Q: A phenylalanine on a loop, with a leucine and a cysteine nearby, marks this site on the C-type cytochrome of Rhodoblastus acidophilus. How does a 65-residue minibinder meet it?

Target: MAFFNRGSLSLAASFIVLFSAGAVRAEDSKPAAVSPQAVQAKLVFCKTCHGLSGQGFLGAQPIPRLAGQQPEYIAYELTALKEHRRTDPFMNEVTKGLSPEMIQAVSTQFKDLNPPPASPGPQALVAAGKKIYDEGVPSEEVPPCSACHGEDANGAGEFPRLAGQIYEYMVRELEEWDSIRGLDPKKPDNAAIMSPIAHKLSKDQKRAVSAYLSNLK

Starting binder: MSKYKKFWKEVFRNYIKEVREEYPDEEDVKKALKELLKQIDKSTQRIFKELFPEEYKMALGEDIE

Computed backbone of the complex, before any changes:
Amino acid sequence: MAFFNRGSLSLAASFIVLFSAGAVRAEDSKPAAVSPQAVQAKLVFCKTCHGLSGQGFLGAQPIPRLAGQQPEYIAYELTALKEHRRTDPFMNEVTKGLSPEMIQAVSTQFKDLNPPPASPGPQALVAAGKKIYDEGVPSEEVPPCSACHGEDANGAGEFPRLAGQIYEYMVRELEEWDSIRGLDPKKPDNAAIMSPIAHKLSKDQKRAVSAYLSNLK
Amino acid sequence: MSKYKKFWKEVFRNYIKEVREEYPDEEDVKKALKELLKQIDKSTQRIFKELFPEEYKMALGEDIE
Repeated sequence: MAFFNRGSLSLAASFIVLFSAGAVRAEDSKPAAVSPQAVQAKLVFCKTCHGLSGQGFLGAQPIPRLAGQQPEYIAYELTALKEHRRTDPFMNEVTKGLSPEMIQAVSTQFKDLNPPPASPGPQALVAAGKKIYDEGVPSEEVPPCSACHGEDANGAGEFPRLAGQIYEYMVRELEEWDSIRGLDPKKPDNAAIMSPIAHKLSKDQKRAVSAYLSNLK
Repeated sequence: MSKYKKFWKEVFRNYIKEVREEYPDEEDVKKALKELLKQIDKSTQRIFKELFPEEYKMALGEDIE
């Protein structure tokens, strides 16, 4: 009988303490910074524009899909928007009101969603787009997109999921990459990784790869 | 109509459509719209009221006519 101390803890608490040490530290590191109710309320606001299922929305301006997106990428981009390393006048205003803790909390809320693509691109371009995605454009020194974004285009870490993204959004981002995303050496940003890719792809290649990706489920 | 107002018109129209398609019960639609109105500022609420007066009344429970 190994019960020497029977206060509010049992012998199972010793094994639960090892198990709870991880869980307790995780919970203790988040003291009331963001309540679950506040997170859910903020998600209603996010989904007003980004779609009830996070699928995105094509209005006069494309509003990107968040469904299935990597939490690390969402958190990174919200921070970039808040710090004006990425320019979008509406999202720059939205992110002013997001604390770092709220950014982290909302960033995890879209990963398990997988609605159908909301704005797939032209089927006629899909085959050409797949070739670019899988092989890159070696003559232009563009590597395979799959090397960073994954074979299924689901992304990883701070490399975004591209599968099912709004066609018009991806074309616009690739065509306007440098003007939308700051390349200030005093404010380093992951956008610098994609800048040479966006520069080297032709407009037709941007449309083709975006057509392929926007049709993926 | 201003660029800002046009933006919210498209966004609200789409959101209302999605909420109505997702929730067959009017009570759940009402709850979703009420929550949206809580999350936007007063100037944006006035845009919603101007452009979608029936949905505004539904969300606040002011009139069921």

A: All structures and outcomes here are computed rather than measured, so they may be mistaken. The binder's first helix lies across that phenylalanine, the target's Phe57, along with Thr48, Cys49, Leu52 and Phe90. Its second helix and the following loop cover the target's Ala41, Val44 and Phe45.

Q: What comes of giving the binder isoleucine in place of Val11, aspartate in place of Lys38 and leucine in place of Ile40?

A: This mutant ranks better and becomes the baseline. Ile11 keeps the target's Thr48 and Cys49 and also reaches Phe57. Leu40 still meets target Phe45, while position 38 has no lasting contact. Isoleucine's extra carbon may fill a hydrophobic gap, though no swap is isolated.

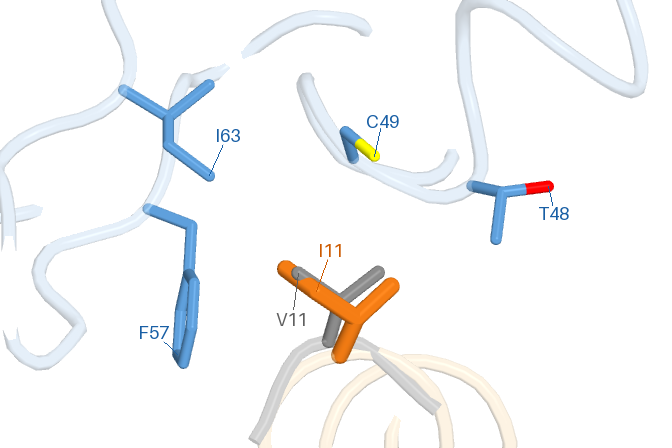
Isoleucine in place of Val11, with the old side chain gray, the new one orange, and target Thr48, Cys49, Phe57 and Ile63 blue. These views use one predicted model apiece and draw its polar contacts as dashes; the discussion ignores those that don't recur across predictions.

Q: And leucine in place of both Trp8 and Gln39, with serine in place of Glu22?

A: Predicted affinity is far lower. The binder shifts, Leu8 meets target Phe19, and Ser22 only grazes target Leu52. Leu39 picks up the target's Phe45, but binder Leu40 loses it.

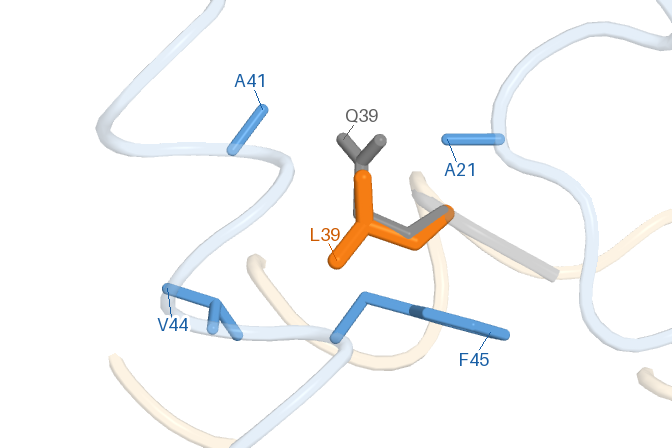
Leucine in place of Gln39 near target Ala41, Val44 and Phe45, with the old binder overlaid on the new pose.

Q: What about glutamine in place of Glu18, glutamate in place of Asp63 and aspartate in place of Glu65?

A: It ranks about level, so the baseline stays. Gln18 preserves the hydrogen bonds to target Gln55 and the Leu52 backbone, suggesting that they need no charge. The tail positions make no stable contact.

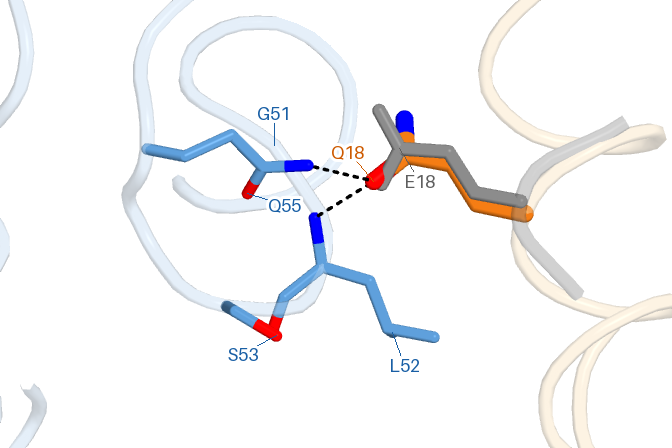
Glutamine in place of Glu18, beside target Leu52 and Gln55.

Q: Leucine in place of Ile11, and glutamine in place of Leu36?

A: This is expected to be a much weaker binder. Position 11 trades target Thr48 for Ile63, and position 36 trades it for Val44. Uncovering that threonine may be the cost.

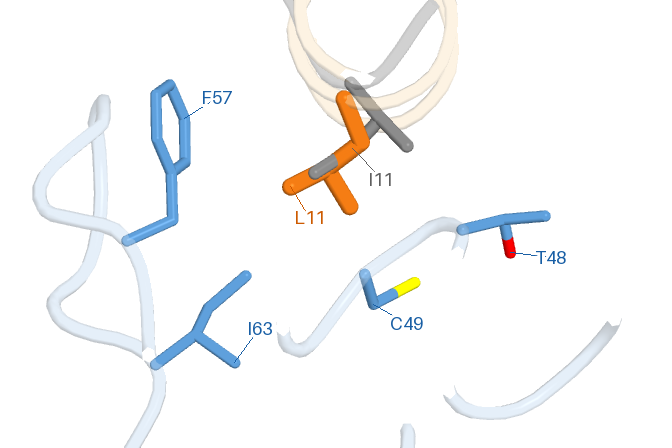
Leucine in place of Ile11, among target Thr48, Cys49, Phe57 and Ile63.

Q: How about tyrosine in place of Glu18, phenylalanine in place of Glu22 and threonine in place of Gln39?

A: The mutant ranks far worse. It cannot be placed reliably on the target, so no new contacts are available to explain why.

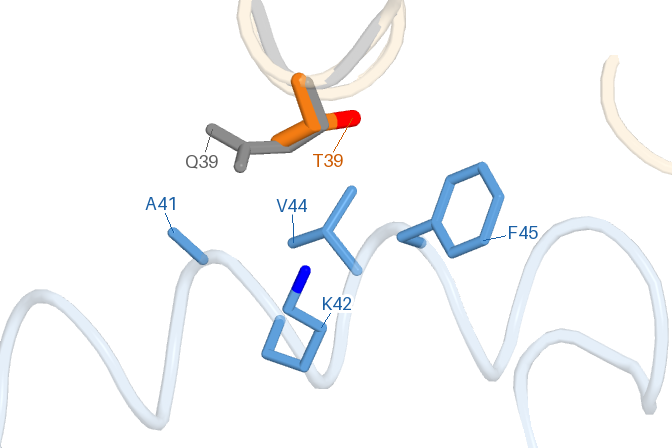
Threonine in place of Gln39, overlaid on the earlier pose near target Ala41, Val44 and Phe45.

Q: Aspartate in place of Glu10, tryptophan in place of Glu22 and serine in place of Glu35?

A: Predicted affinity is much lower. The shorter Asp10 keeps the hydrogen bond to the target's Ala60 backbone but loses Gly59, and binder Tyr15 loses target Lys47. Trp22 and Ser35 touch target Leu52 and Val44 respectively, apparently without compensating.

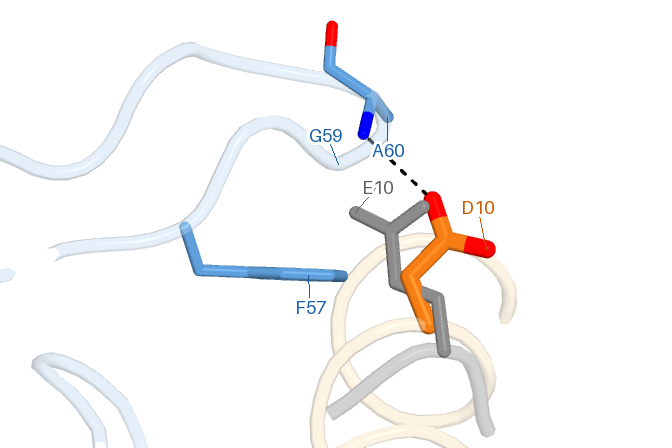
Aspartate in place of Glu10, by target Phe57, Gly59 and Ala60.

Q: What happens with lysine in place of Glu10 and glutamate in place of Leu36?

A: A far weaker binder is expected. The pose moves, and Lys10 lacks the bond to target Ala60, plausibly because lysine cannot accept a hydrogen bond. Glu36 brings charge against target Thr48, where a hydrophobic side chain sits in the baseline.

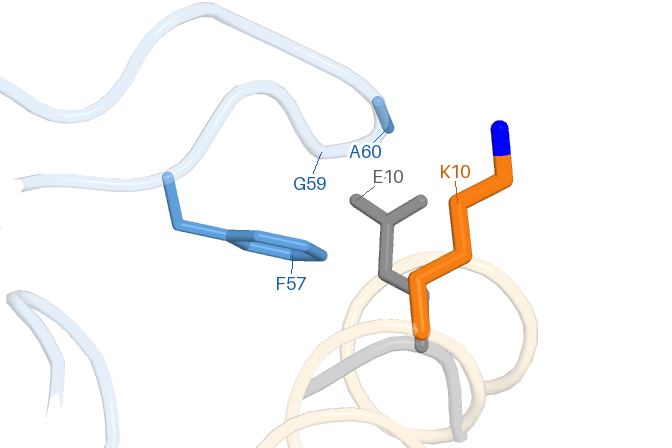
Lysine in place of Glu10, by target Phe57, Gly59 and Ala60.

Q: And arginine in place of both Phe12 and Glu22, with aspartate in place of Glu35?

A: That ranks far worse. Arg22 gains a hydrogen bond to target Ser53, but position 12 loses its light touch on target Thr48, and binder Tyr15 loses target Lys47. Position 35 still just brushes target Val44.

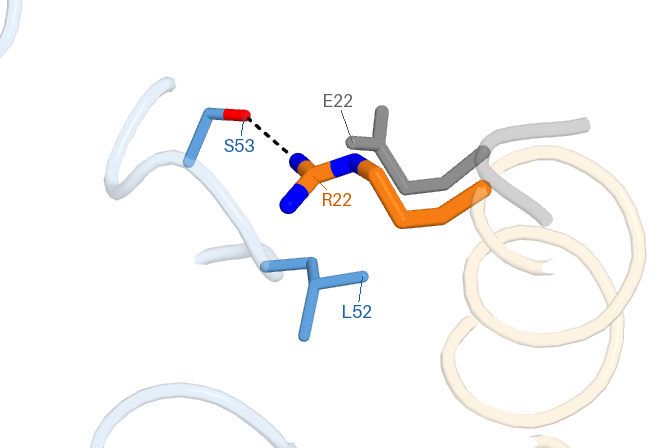
Arginine in place of Glu22, beside target Leu52 and Ser53.

Q: Lysine in place of Glu22, and methionine in place of Leu36?

A: Predicted affinity is higher, and both swaps join the baseline. The positions keep their respective target partners, Leu52 and Thr48, while binder Trp8 gains target Cys49. Flexible methionine may let the helices settle more snugly, but either swap could be responsible.

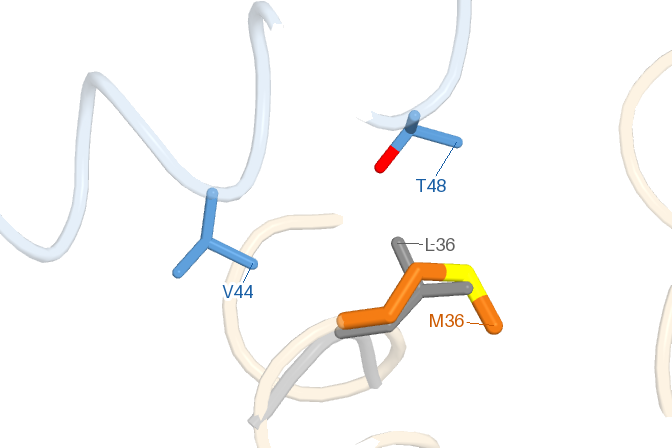
Methionine in place of Leu36, near target Val44 and Thr48.

Q: What of methionine in place of Phe7 and tyrosine in place of Gln39?

A: The pair ranks far worse. Met7 still meets target Phe90, but Tyr39 holds only the target's Ala41, giving up Val44 and Phe45. Binder Ile11 also loses target Phe57. The tyrosine ring may fit poorly against this helix.

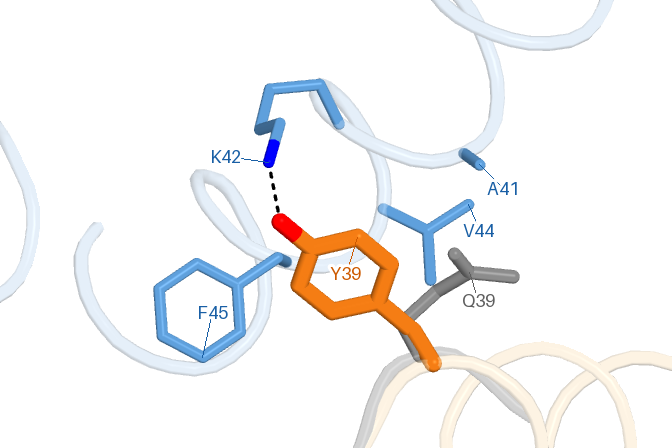
Tyrosine in place of Gln39, near target Ala41, Val44 and Phe45.

Q: Glutamine in place of Tyr15, and tyrosine in place of Met36?

A: This mutant is expected to be a much weaker binder. Gln15 keeps the target's Leu52 but loses Lys47 and Thr48, and binder Trp8 loses target Cys49 and Phe90. New hydrogen bonds, including one from Tyr36 to target Thr48, seem a poor exchange for that packing.

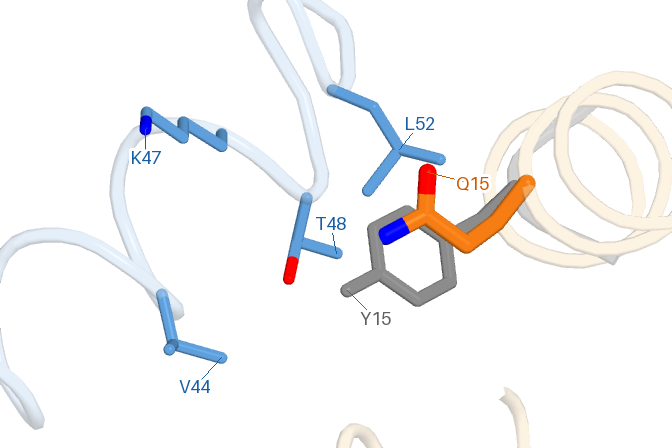
Glutamine in place of Tyr15, near target Lys47, Thr48 and Leu52.

Q: How does arginine in place of Ile11 fare, with aspartate in place of Glu18?

A: It ranks worse. Arg11 gives up target Thr48 and Phe57 for Ile63, putting charge in a largely nonpolar patch. Asp18 retains the hydrogen bonds but no longer reaches target Gly51.

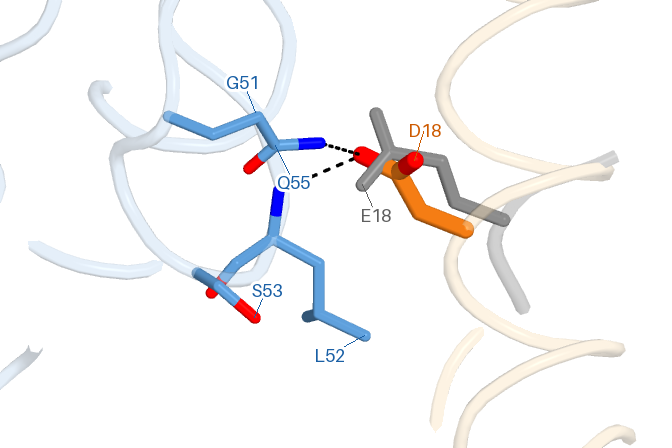
Aspartate in place of Glu18, beside target Gly51, Leu52 and Gln55.

Q: Tyrosine in place of Phe7, and methionine in place of Glu18?

A: Predicted affinity is far lower. Both positions keep their packing, but Met18 lacks the hydrogen bonds to target Leu52 and Gln55. That is a likely cause, although Tyr7's added hydroxyl could contribute.

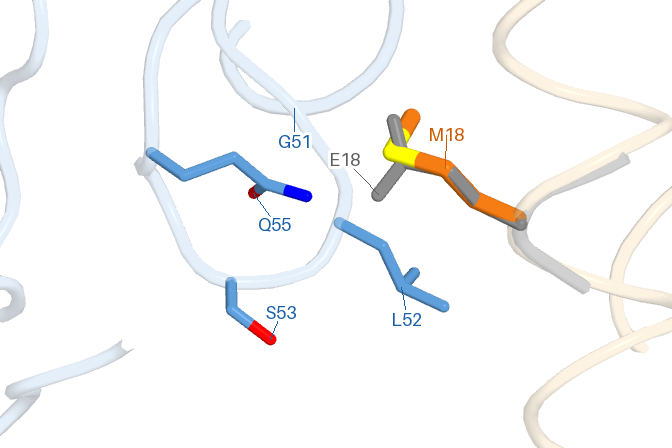
Methionine in place of Glu18, beside target Gly51, Leu52 and Gln55.

Q: And alanine in place of both Glu10 and Val19, with tyrosine in place of Glu18?

A: The result ranks far worse. No dependable pose emerges, perhaps because both glutamates that bond to the target's backbone are gone.

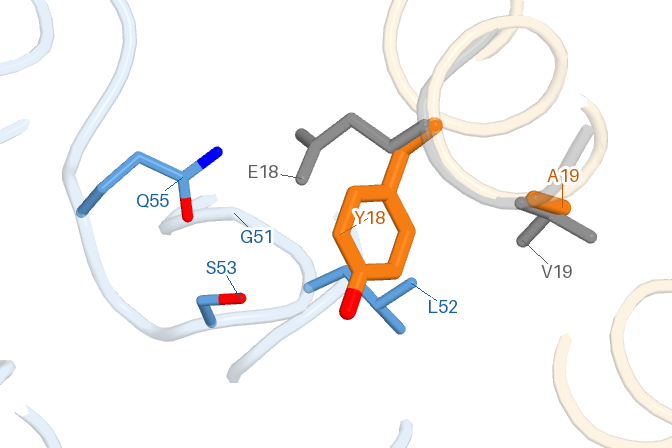
Tyrosine in place of Glu18 and alanine in place of Val19, overlaid on the earlier pose near target Leu52 and Gln55.

Q: Phenylalanine in place of Asn14, and aspartate in place of Leu40?

A: A much weaker binder is predicted. Phe14 keeps target Phe57 and adds Gly51, but Asp40 scarcely reaches target Phe45, and binder Tyr15 loses target Lys47. A carboxylate probably suits the Phe45 ring poorly.

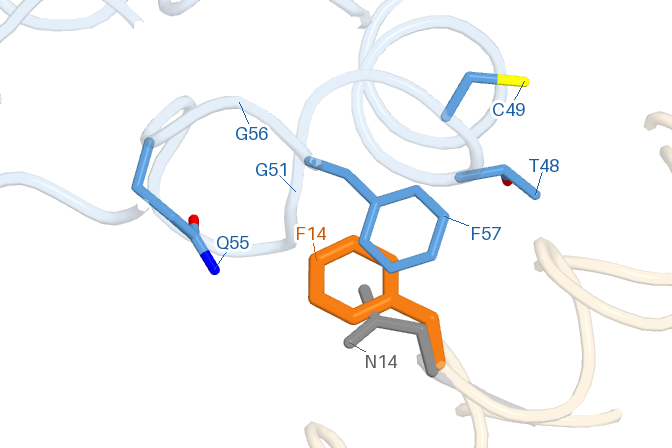
Phenylalanine in place of Asn14, near target Gly51 and Phe57.

Q: What about leucine in place of Glu10, phenylalanine in place of Ile11 and isoleucine in place of Met36?

A: Predicted affinity is much lower. The binder's placement is uncertain, so crowding at position 11 and a lost hydrogen bond at 10 are only guesses.

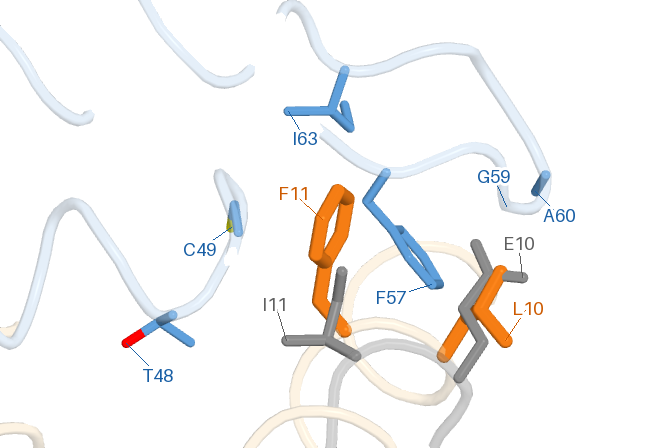
Phenylalanine in place of Ile11 and leucine in place of Glu10, near target Thr48, Cys49, Phe57 and Ala60.

Q: Asparagine in place of Glu18, and phenylalanine in place of Leu40?

A: The ranking is essentially unchanged, and the baseline stands. Asn18 keeps the hydrogen bonds, and Phe40 touches target Thr48 as well as Phe45. The binder shifts, its Phe12 gaining target Thr48 as its Trp8 loses target Cys49.

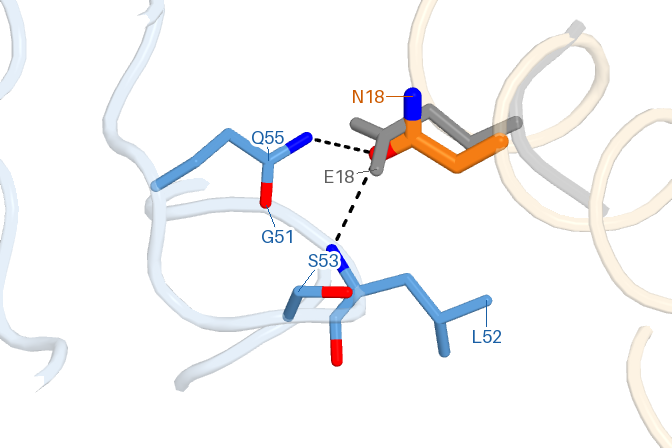
Asparagine in place of Glu18, beside target Leu52 and Gln55.

Q: Which design ranks best overall?

A: The one carrying Ile11, Lys22, Met36, Asp38 and Leu40. It ranks far better than the start, and its interface is predicted with confidence.

Its sequence: MSKYKKFWKEIFRNYIKEVREKYPDEEDVKKALKEMLDQLDKSTQRIFKELFPEEYKMALGEDIE

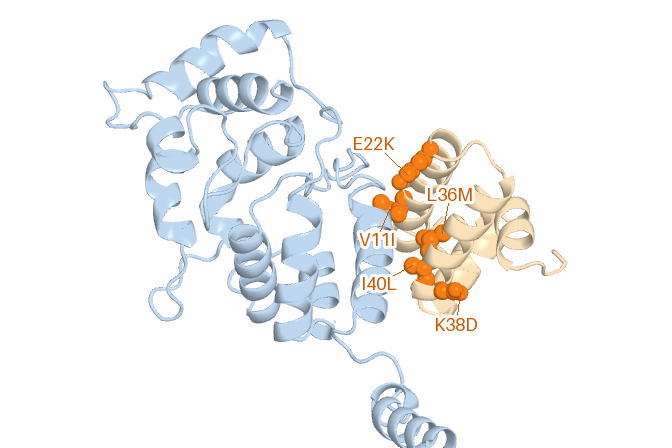
The whole final complex, with the target pale blue, the binder pale orange and side chains that differ from the start as orange spheres.

Q: What does this target want from a binder?

A: The predictions favor a hydrophobic center with polar anchors, though grouped swaps leave individual roles inferred. At the center, isoleucine at binder position 11 spans target Thr48, Cys49 and Phe57. Binder Phe7 and Trp8 cover target Phe90, while Tyr15 lies along target Lys47, Thr48 and Leu52. Methionine or leucine at 36 suits target Thr48, and leucine or phenylalanine at 40 suits target Phe45.

For anchors, they favor glutamate at 10, bonding to the target's Ala60 backbone, and glutamate or an amide at 18, bonding to target Leu52 and Gln55. Binder Asn14, Lys22 and Gln39 complete the rim. They disfavor mutants with charge at 11, 36 or 40, rings at 11, 18 or 39, or the loss of Trp8, Tyr15 or either anchor.